A tryptophan sits in a loop of the target, a glyoxalase family protein from Rhodococcus opacus, offering its broad ring to a 93-residue minibinder. Around the site lie histidines, prolines and a few charged side chains. All structures and binding effects described here are computed, and none has been measured.

Target sequence: MRVKGGNIVAVVFDRTVVLAWNKQHSAQFFSRIFGLAPPRQVGAAVEVTLAGGVSLEFVEPPGEFTPAFYGFSVGTDDFDAIVARVREELVPFWADSQHCTPQQVASSGAGRVLYLDDPAGHLLAVVSRLPPRR

Starting binder: MKSNEEILEIARKEEIVKLLEKKGAVLKIAPEAPLLDKKGKERNFKAVYVYPGKSFKLLGETRGVLLAALAFDPETGELEYQYDAQPIDYLVR

Computed backbone of the complex, before any changes:
């Protein structure tokens, strides 16, 4: 019997900490933008759950922190829903990570992308359809 | 059609902008931001984004954090929408 497709190890991303200066506000922003279940308190963190059970744990660290980058992949219908929501609620978003082209989406190969900032200054990229592997 | 400088001056008269500038916020303008107007029709607005300046500090002292965004009709100068990116009562302390 041969193992095919390199499917020997299944590693899944389970959870990460997202730093915030106001964890409740940041978690509510994520839940609203992505249309997720309301945030809930989990110990000292506020938690938002993504598809597949992946957890974002919002915490308030002491002192300053460096903004991070978070990329999210969604299906075409979910991307349309996110775009409609950010346009309707007038949430700032851009076609590029440098904030040059406001309130627009960009093409990324056969898909689309938009960028926005969360309340803590983290850069969020939302992508529909990953580019073909080359 | 109003210039970016005219729109910035109009924005500075808004109460939220006055409050935030007094605390050291800075303004940035995007001269073309396509938005849906109140009739659901897409048009370009001038968008004014309010960020912390060097002297502006929040809890955690994070710079680059959007504080507010305002969309102005470029022809009339009327404020069409205001987005409060932070809880404002939290910022006024």
């Amino acid at each position: 019997m041969r193992v095919k497709g390199g499917n020997i190890v299944a590693v899944v991303f389970d959870r990460t900490v997202v730093l915030a200066w106001n964890k409740q506000h940041s978690a509510q922003f994520f839940s609203r933008i992505f249309g997720l279940a309301p945030p809930r308190q989990v110990g000292a963190a506020v938690e938002v759950t993504l598809a597949g059970g992946v957890s974002l744990e919002f915490v308030e660290p002491p002192g300053e922190f460096t903004p991070a980058f978070y990329g999210f992949s969604v299906g075409t219908d979910d991307f349309d829903a996110i775009v409609a929501r950010v346009r309707e609620e007038l949430v700032p978003f851009w076609a590029d990570s440098q904030h040059c082209t406001p309130q627009q989406v960009a093409s990324s190969g056969a898909g689309r992308v938009l960028y926005l900032d969360d309340p803590a200054g983290h850069l969020l990229a939302v992508v529909s359809r990953l580019p073909p592997r080359r | 059609m109003k210039s970016n400088e005219e729109i910035l001056e109009i924005a500075r008269k808004e109460e939220i902008v006055k409050l935030l500038e007094k605390k050291g916020a800075v303004l940035k303008i995007a001269p073309e931001a396509p938005l849906l107007d109140k009739k659901g029709k897409e048009r370009n607005f001038k968008a004014v984004y309010v960020y912390p300046g060097k002297s502006f500090k929040l809890l955690g002292e994070t710079r680059g954090v959007l504080l507010a965004a305002l969309a102005f009709d470029p022809e009339t100068g009327e404020l069409e929408y205001q987005y409060d990116a932070q809880p404002i009562d939290y910022l006024v302390r």

Each step makes one or more substitutions in the template, the best binder up to that point.

## Step 1: Gln86

The binder's loop residue Gln86 rests against that tryptophan, the target's Trp21, and hydrogen-bonds to the backbone of the target's Pro119. What does p.Gln86Leu do?

The substitution is computed to be unfavorable, and the binder can no longer be placed reliably. Leucine could suit an aromatic ring, but its side chain cannot form hydrogen bonds, so the lost link to Pro119 is a likely cause.

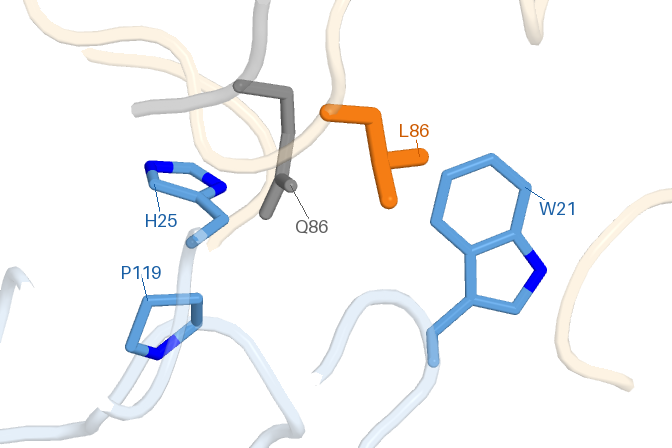
Binder p.Gln86Leu near target Trp21, His25 and Pro119, with the old side chain gray, the new one orange and target residues blue. Each close-up shows one of several predicted models, with close polar atoms joined by dashes; the text goes by what most predictions agree on, which may be fewer bonds.

## Step 2: Glu61

Glu61, on a binder strand, lies against the target's Glu64, which carries the same charge. How does p.Glu61Gln fare?

The predicted effect is strongly positive, and this becomes the template. Gln61 meets the target's Phe65, while binder Pro87 gains contact with Trp21. Glutamine keeps roughly the same shape without the charge, which probably relieves repulsion.

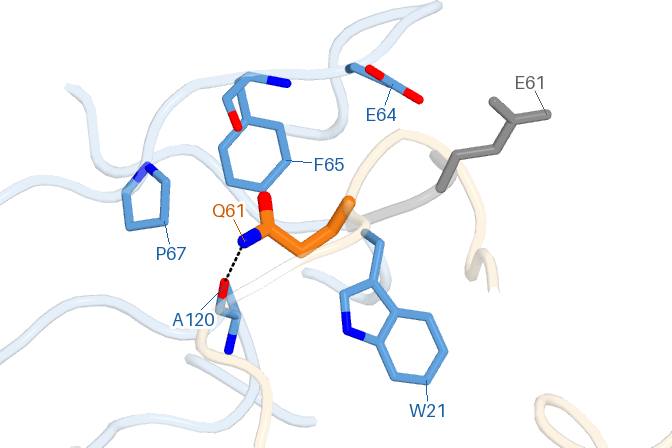
Binder p.Glu61Gln with target Glu64, Phe65 and Pro67.

## Step 3: Lys28 and Pro34

On the binder's first two strands, Lys28 has no lasting contact with the target, while Pro34 sits against its Gln103 and Gln104. What follows from p.Lys28Asn with p.Pro34Asp?

The pair is computed to be very unfavorable and leaves the binding position uncertain. Aspartate may be costly to shield from water here, but the two substitutions cannot be judged separately.

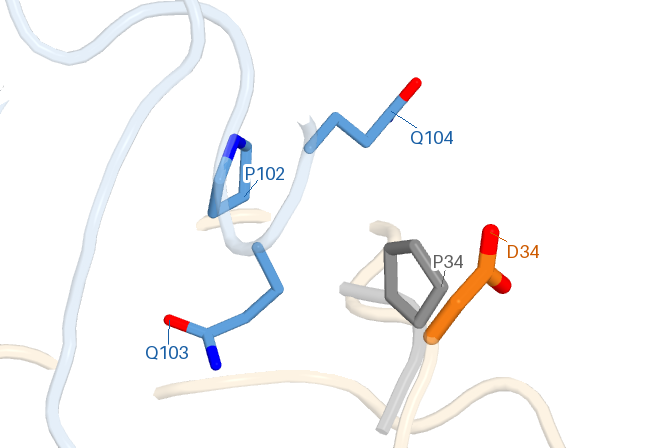
Binder p.Pro34Asp, overlaid on the template's pose, with target Pro102, Gln103 and Gln104.

## Step 4: Tyr49 and Tyr51

Two tyrosines share a binder strand: Tyr49 covers the target's Pro92 and Trp94, and Tyr51 grazes Trp94, His99 and Asp117. How do p.Tyr49Arg and p.Tyr51Val affect binding?

Their predicted effect is strongly negative, with no dependable placement of the binder. Flat rings pair well with proline and tryptophan, so removing both plausibly strips this patch of its partners, though either substitution could dominate.

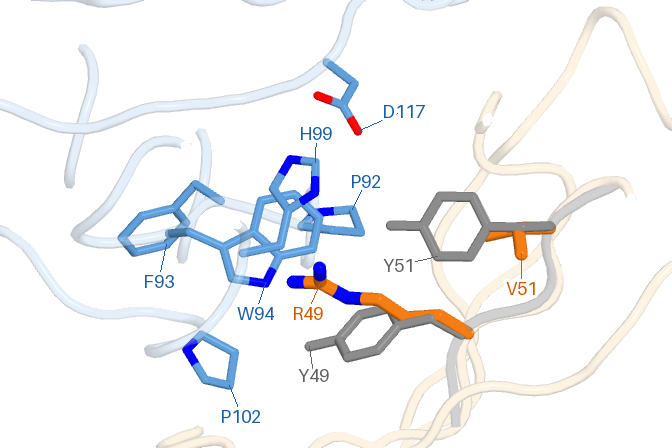
Binder p.Tyr49Arg and p.Tyr51Val, overlaid on the template's pose, with target Pro92, Trp94 and His99.

## Step 5: Leu36 and Arg63

The binder's Leu36 leans on the target's Arg87, and its Arg63 just reaches the target's Pro67; both are strand residues. What comes of p.Leu36Glu with p.Arg63Tyr?

Together they are computed to be favorable, and both enter the template. Glu36 only brushes Arg87, and Tyr63 finds no regular partner, so the contacts explain little. Attraction between glutamate and the nearby arginine may contribute.

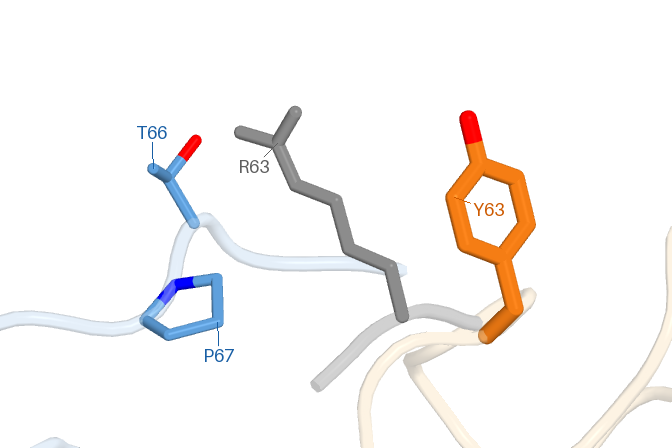
Binder p.Arg63Tyr with target Thr66 and Pro67.

## Step 6: Glu36 and Gln86

Binder Glu36 is at the fringe of Arg87, and Gln86 still meets Trp21 and Pro119. What happens with p.Glu36Leu plus p.Gln86Leu?

A large negative effect is predicted, and no clear binding arrangement emerges. The template stays. Losing the Gln86 hydrogen bond could account for this, leaving the share of position 36 unknown.

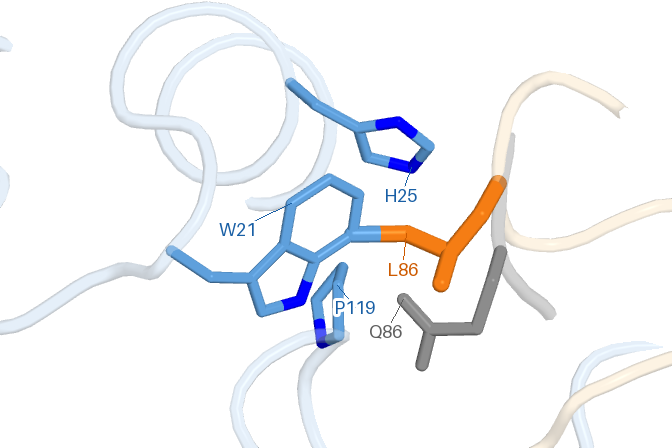
Binder p.Gln86Leu with target Trp21, His25 and Pro119.

## Step 7: Ala33 and Gln86

Ala33, on a binder strand, fits against the target's Pro102. What if p.Ala33Val accompanies p.Gln86Leu, at the contact with Trp21 and Pro119?

This combination is computed to be highly unfavorable, and the binder's position is unresolved. Valine might crowd Pro102, but with Gln86 also replaced, nothing firm can be said about it.

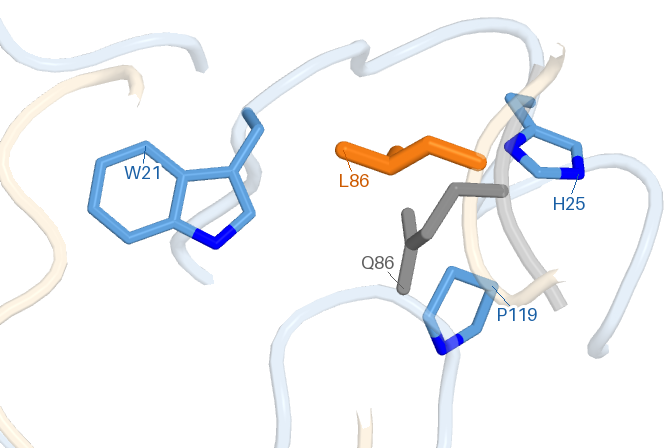
Target Trp21, His25 and Pro119 around binder p.Gln86Leu.

## Step 8: Gln86

The template now carries Gln61, Glu36 and Tyr63, with Gln86 beside the target's Trp21 and Pro119. How does p.Gln86Leu alone behave in this setting?

Its predicted effect is strongly negative, again without a trustworthy placement. This substitution could therefore explain the previous two results by itself, and it strengthens the inference that the glutamine's amide anchors the loop.

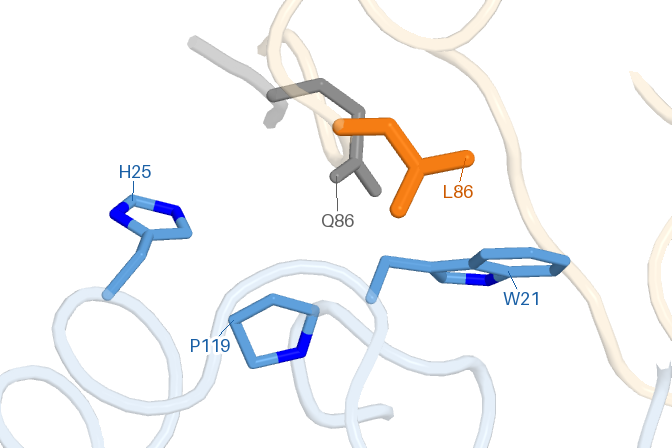
Binder p.Gln86Leu beside target Trp21, His25 and Pro119.

## Step 9: Glu36

Binder Glu36 makes only glancing contact with the target's Arg87. What does p.Glu36Leu do on its own?

It is computed to be unfavorable, so glutamate stays. Leu36 rests on Arg87 again, and the binder's Tyr49 and Tyr51 gain contacts with Pro102 and His99, respectively. However, binder Tyr83 leaves Leu90, and Ala85 loses its backbone hydrogen bond to His25. Near the arginine, complementary charge seems more useful than closer nonpolar contact.

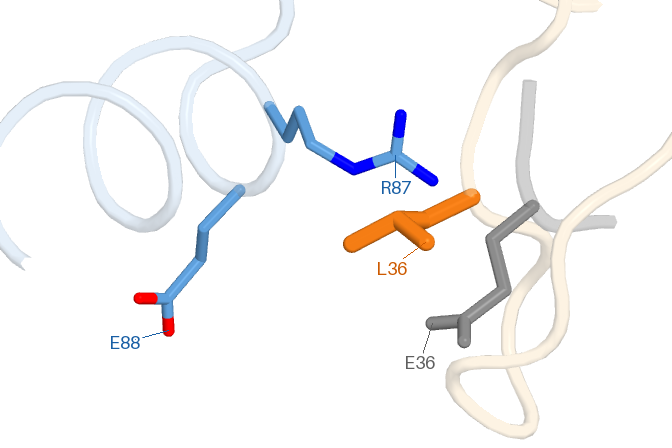
Binder p.Glu36Leu with target Arg87 and Glu88.

## Step 10: Leu35 and Gln86

The binder's strand residue Leu35 touches the target's Gln103. What results when p.Leu35Met joins p.Gln86Leu, next to Trp21 and Pro119?

The predicted effect is very negative, with no settled position for the binder. Since p.Gln86Leu does as much alone, this step reveals little about the more flexible methionine.

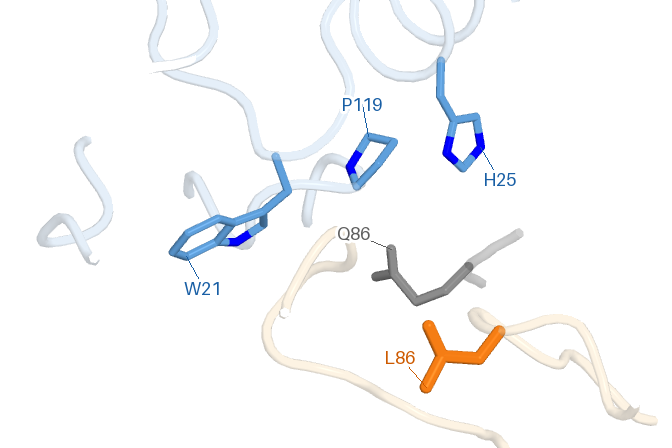
The site of binder p.Gln86Leu, with target Trp21, His25 and Pro119.

## Step 11: Pro52 and Gly64

Neither Pro52 nor Gly64, both in binder loops, has a persistent contact with the target. Where do p.Pro52Ser and p.Gly64Arg lead?

They are computed to be strongly favorable and are carried forward. The binder shifts on the target. Ser52 remains out of contact, and Arg64 only skims His99 and Asp117. Binder Lys28 and Tyr51 engage His99 and Tyr49 reaches Pro102, while Ala33, Pro34 and Tyr83 each lose a contact.

Replacing proline and glycine changes the shapes a loop can adopt, which may allow the new fit. Neither substitution can be credited alone.

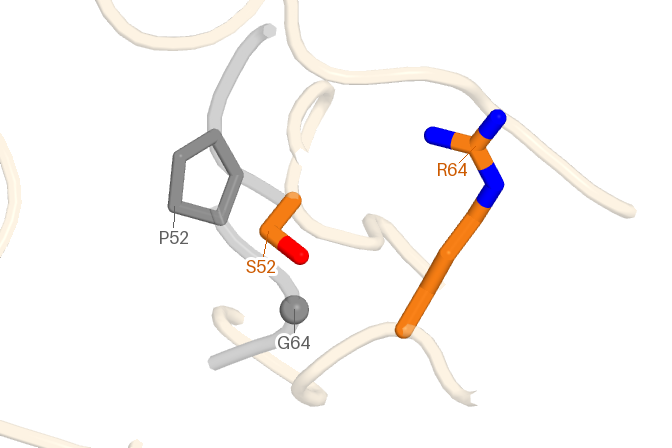
Binder p.Gly64Arg and p.Pro52Ser, with no target residue near enough to be drawn.

## Step 12: Tyr63

In the shifted pose, binder Tyr63 touches the target's Pro67, His99 and Leu123, and hydrogen-bonds to Asp117 and the Gly121 backbone. What is the effect of p.Tyr63Arg?

The predicted effect is positive, giving a new template. Arg63 forms a salt bridge with Asp117, hydrogen-bonds to the Ser97 backbone and lies along Leu123. Binder Tyr51 gains a hydrogen bond to His99, while Lys28 loses its own.

The charge pair probably drives the gain. Arginine had no such partner before the shift, so its value appears to depend on the pose.

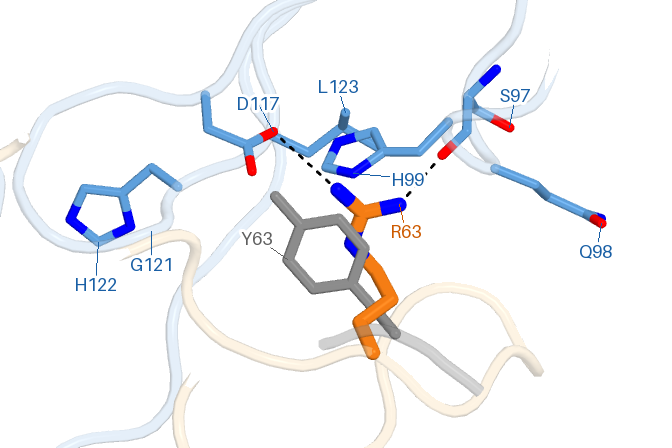
Binder p.Tyr63Arg with target Ser97, Asp117 and Leu123.

## Step 13: Tyr51 and Tyr83

Binder Tyr51 both stacks against and hydrogen-bonds to the target's His99, while Tyr83, on another strand, covers Val91 and Pro92. How do p.Tyr51Thr and p.Tyr83Leu fare?

The pair is computed to be unfavorable. Thr51 loses hold of the target, whereas Leu83 meets Leu90 and Pro92. Some contacts appear elsewhere, but the binder's Glu42 salt bridge to Arg87 and Gln86 hydrogen bond to Pro119 disappear. The smaller side chains may seat the binder differently, though neither is tested alone.

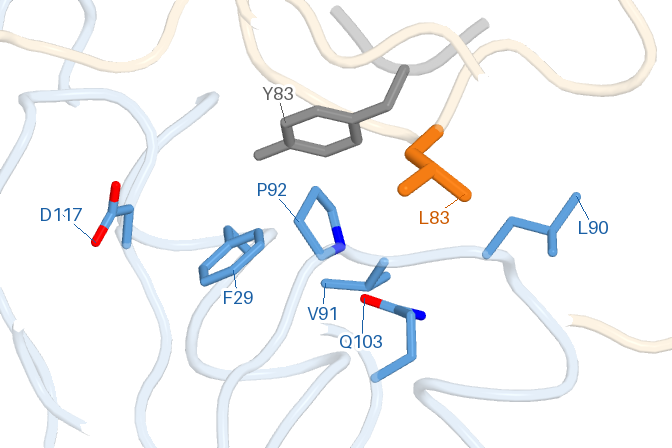
Binder p.Tyr83Leu with target Leu90, Val91 and Pro92.

## Step 14: Gln61 and Pro87

Binder Gln61 now lies against the target's Gln98, and the loop residue Pro87 against His25. What do p.Gln61Glu and p.Pro87Glu bring?

The predicted effect is about neutral, and the template is kept. Glu87 touches Trp21 and Pro119 and hydrogen-bonds to His25, while binder Ala85 loses its bond to that histidine. Glu61 stays beside Gln98, an uncharged neighbor, which may be why the earlier penalty is not seen. The two substitutions could also offset each other.

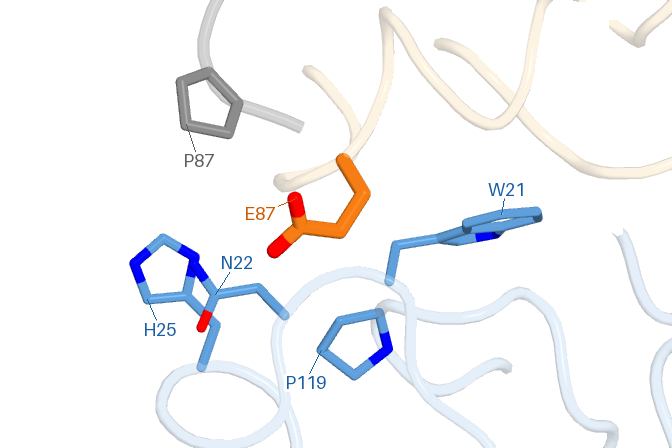
Binder p.Pro87Glu with target Trp21, His25 and Pro119, the old binder overlaid on the new pose.

## Step 15: Tyr90

Tyr90, in a binder helix, rests on the target's Trp21 and Asn22. How does p.Tyr90Leu compare?

Computed binding hardly changes, so tyrosine remains. Leu90 keeps Asn22 but loses Trp21, and binder Arg63 adds a hydrogen bond to His99. The ring seems dispensable here.

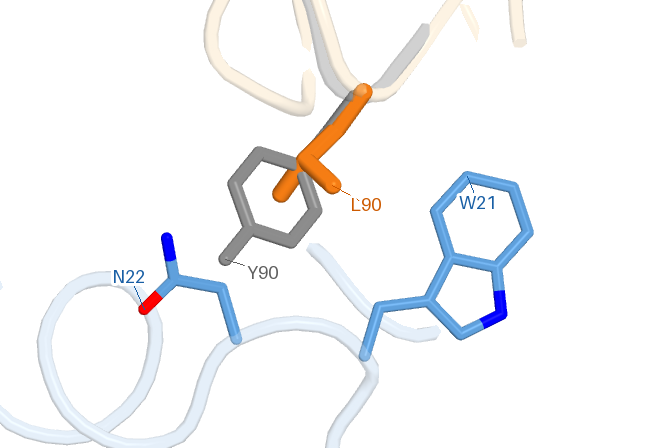
Binder p.Tyr90Leu with target Trp21 and Asn22.

## Step 16: Tyr90

Binder Tyr90 again starts against Trp21 and Asn22. What about p.Tyr90Phe, which removes only the hydroxyl?

This is computed to be neutral and is not adopted. Phe90 keeps both contacts, suggesting that the hydroxyl adds little.

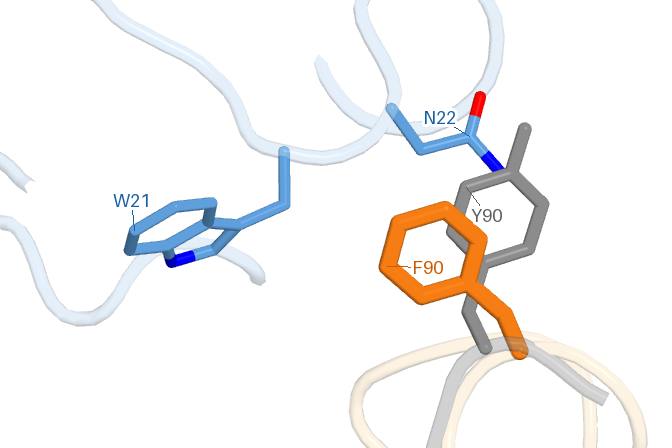
Binder p.Tyr90Phe with target Trp21 and Asn22.

## Step 17: Leu59

The binder's loop residue Leu59 nestles against the target's Phe69. What does moving the side chain's branch with p.Leu59Ile do?

No appreciable effect is predicted, and the template stands. Ile59 still meets Phe69, although binder Leu58 loses Leu123. Either nonpolar shape apparently suits the ring.

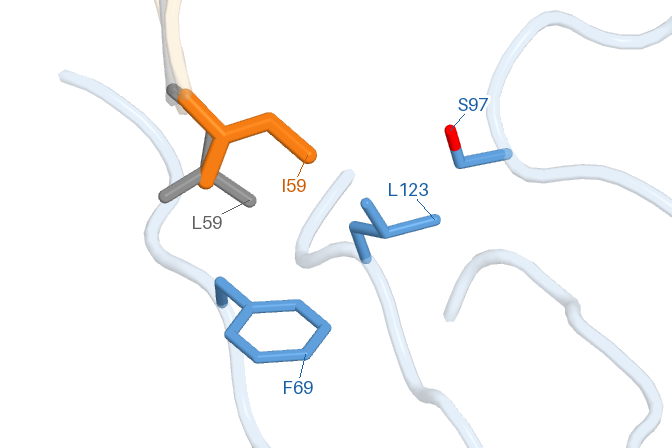
Binder p.Leu59Ile with target Phe69, Ser97 and Leu123.

## Step 18: Pro34

Binder Pro34 sits against the target's Gln103 and Gln104. How does p.Pro34Lys turn out?

The predicted effect is negligible, so proline stays. Lys34 makes only faint contact with Arg87 and Gln103, while binder Glu36 settles against Arg87. Proline thus seems inessential, and step 3 probably reflects something other than its loss alone.

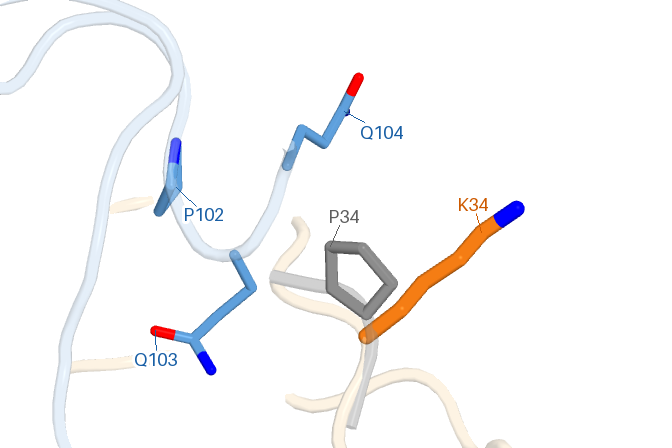
Binder p.Pro34Lys with target Pro102, Gln103 and Gln104.

## What the predictions favor

The best design comes from step 12 and is computed to be far more favorable than the start, with a confidently modelled interface. It carries p.Leu36Glu, p.Pro52Ser, p.Glu61Gln and p.Gly64Arg, with position 63 back to arginine.

Final binder: MKSNEEILEIARKEEIVKLLEKKGAVLKIAPEAPLEDKKGKERNFKAVYVYSGKSFKLLGQTRRVLLAALAFDPETGELEYQYDAQPIDYLVR

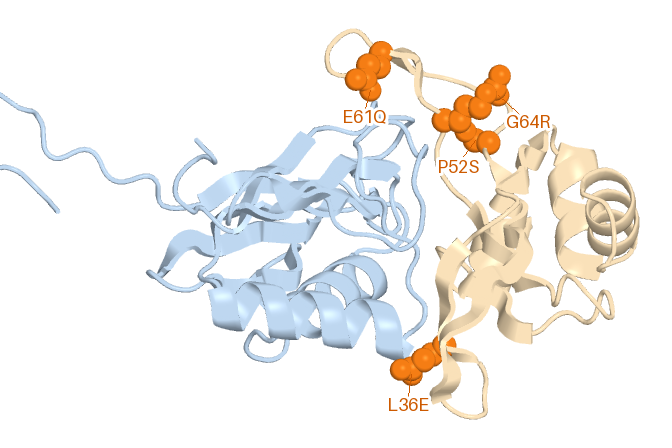
The final complex, with the target pale blue, the binder pale orange and side chains that differ from the start as orange spheres.

The predictions favor well-placed polar groups on the binder: glutamine at 86 to reach the target's Pro119 backbone, arginine at 63 for Asp117, and glutamate at 36 near Arg87, which also forms a salt bridge with binder Glu42. Ser52 and Arg64 are favored as a pair.

Binder tyrosines at 49, 51 and 83 cover the target's Trp94, His99 and Val91–Pro92 and look worth keeping, although they were only replaced in pairs. There is more freedom elsewhere: leucine or isoleucine at 59, tyrosine, phenylalanine or leucine at 90, and proline or lysine at 34.

The predictions argue against leucine at 86 or 36, replacing two of those tyrosines together, combining Asn28 with Asp34, and placing an acidic side chain against the target's Glu64.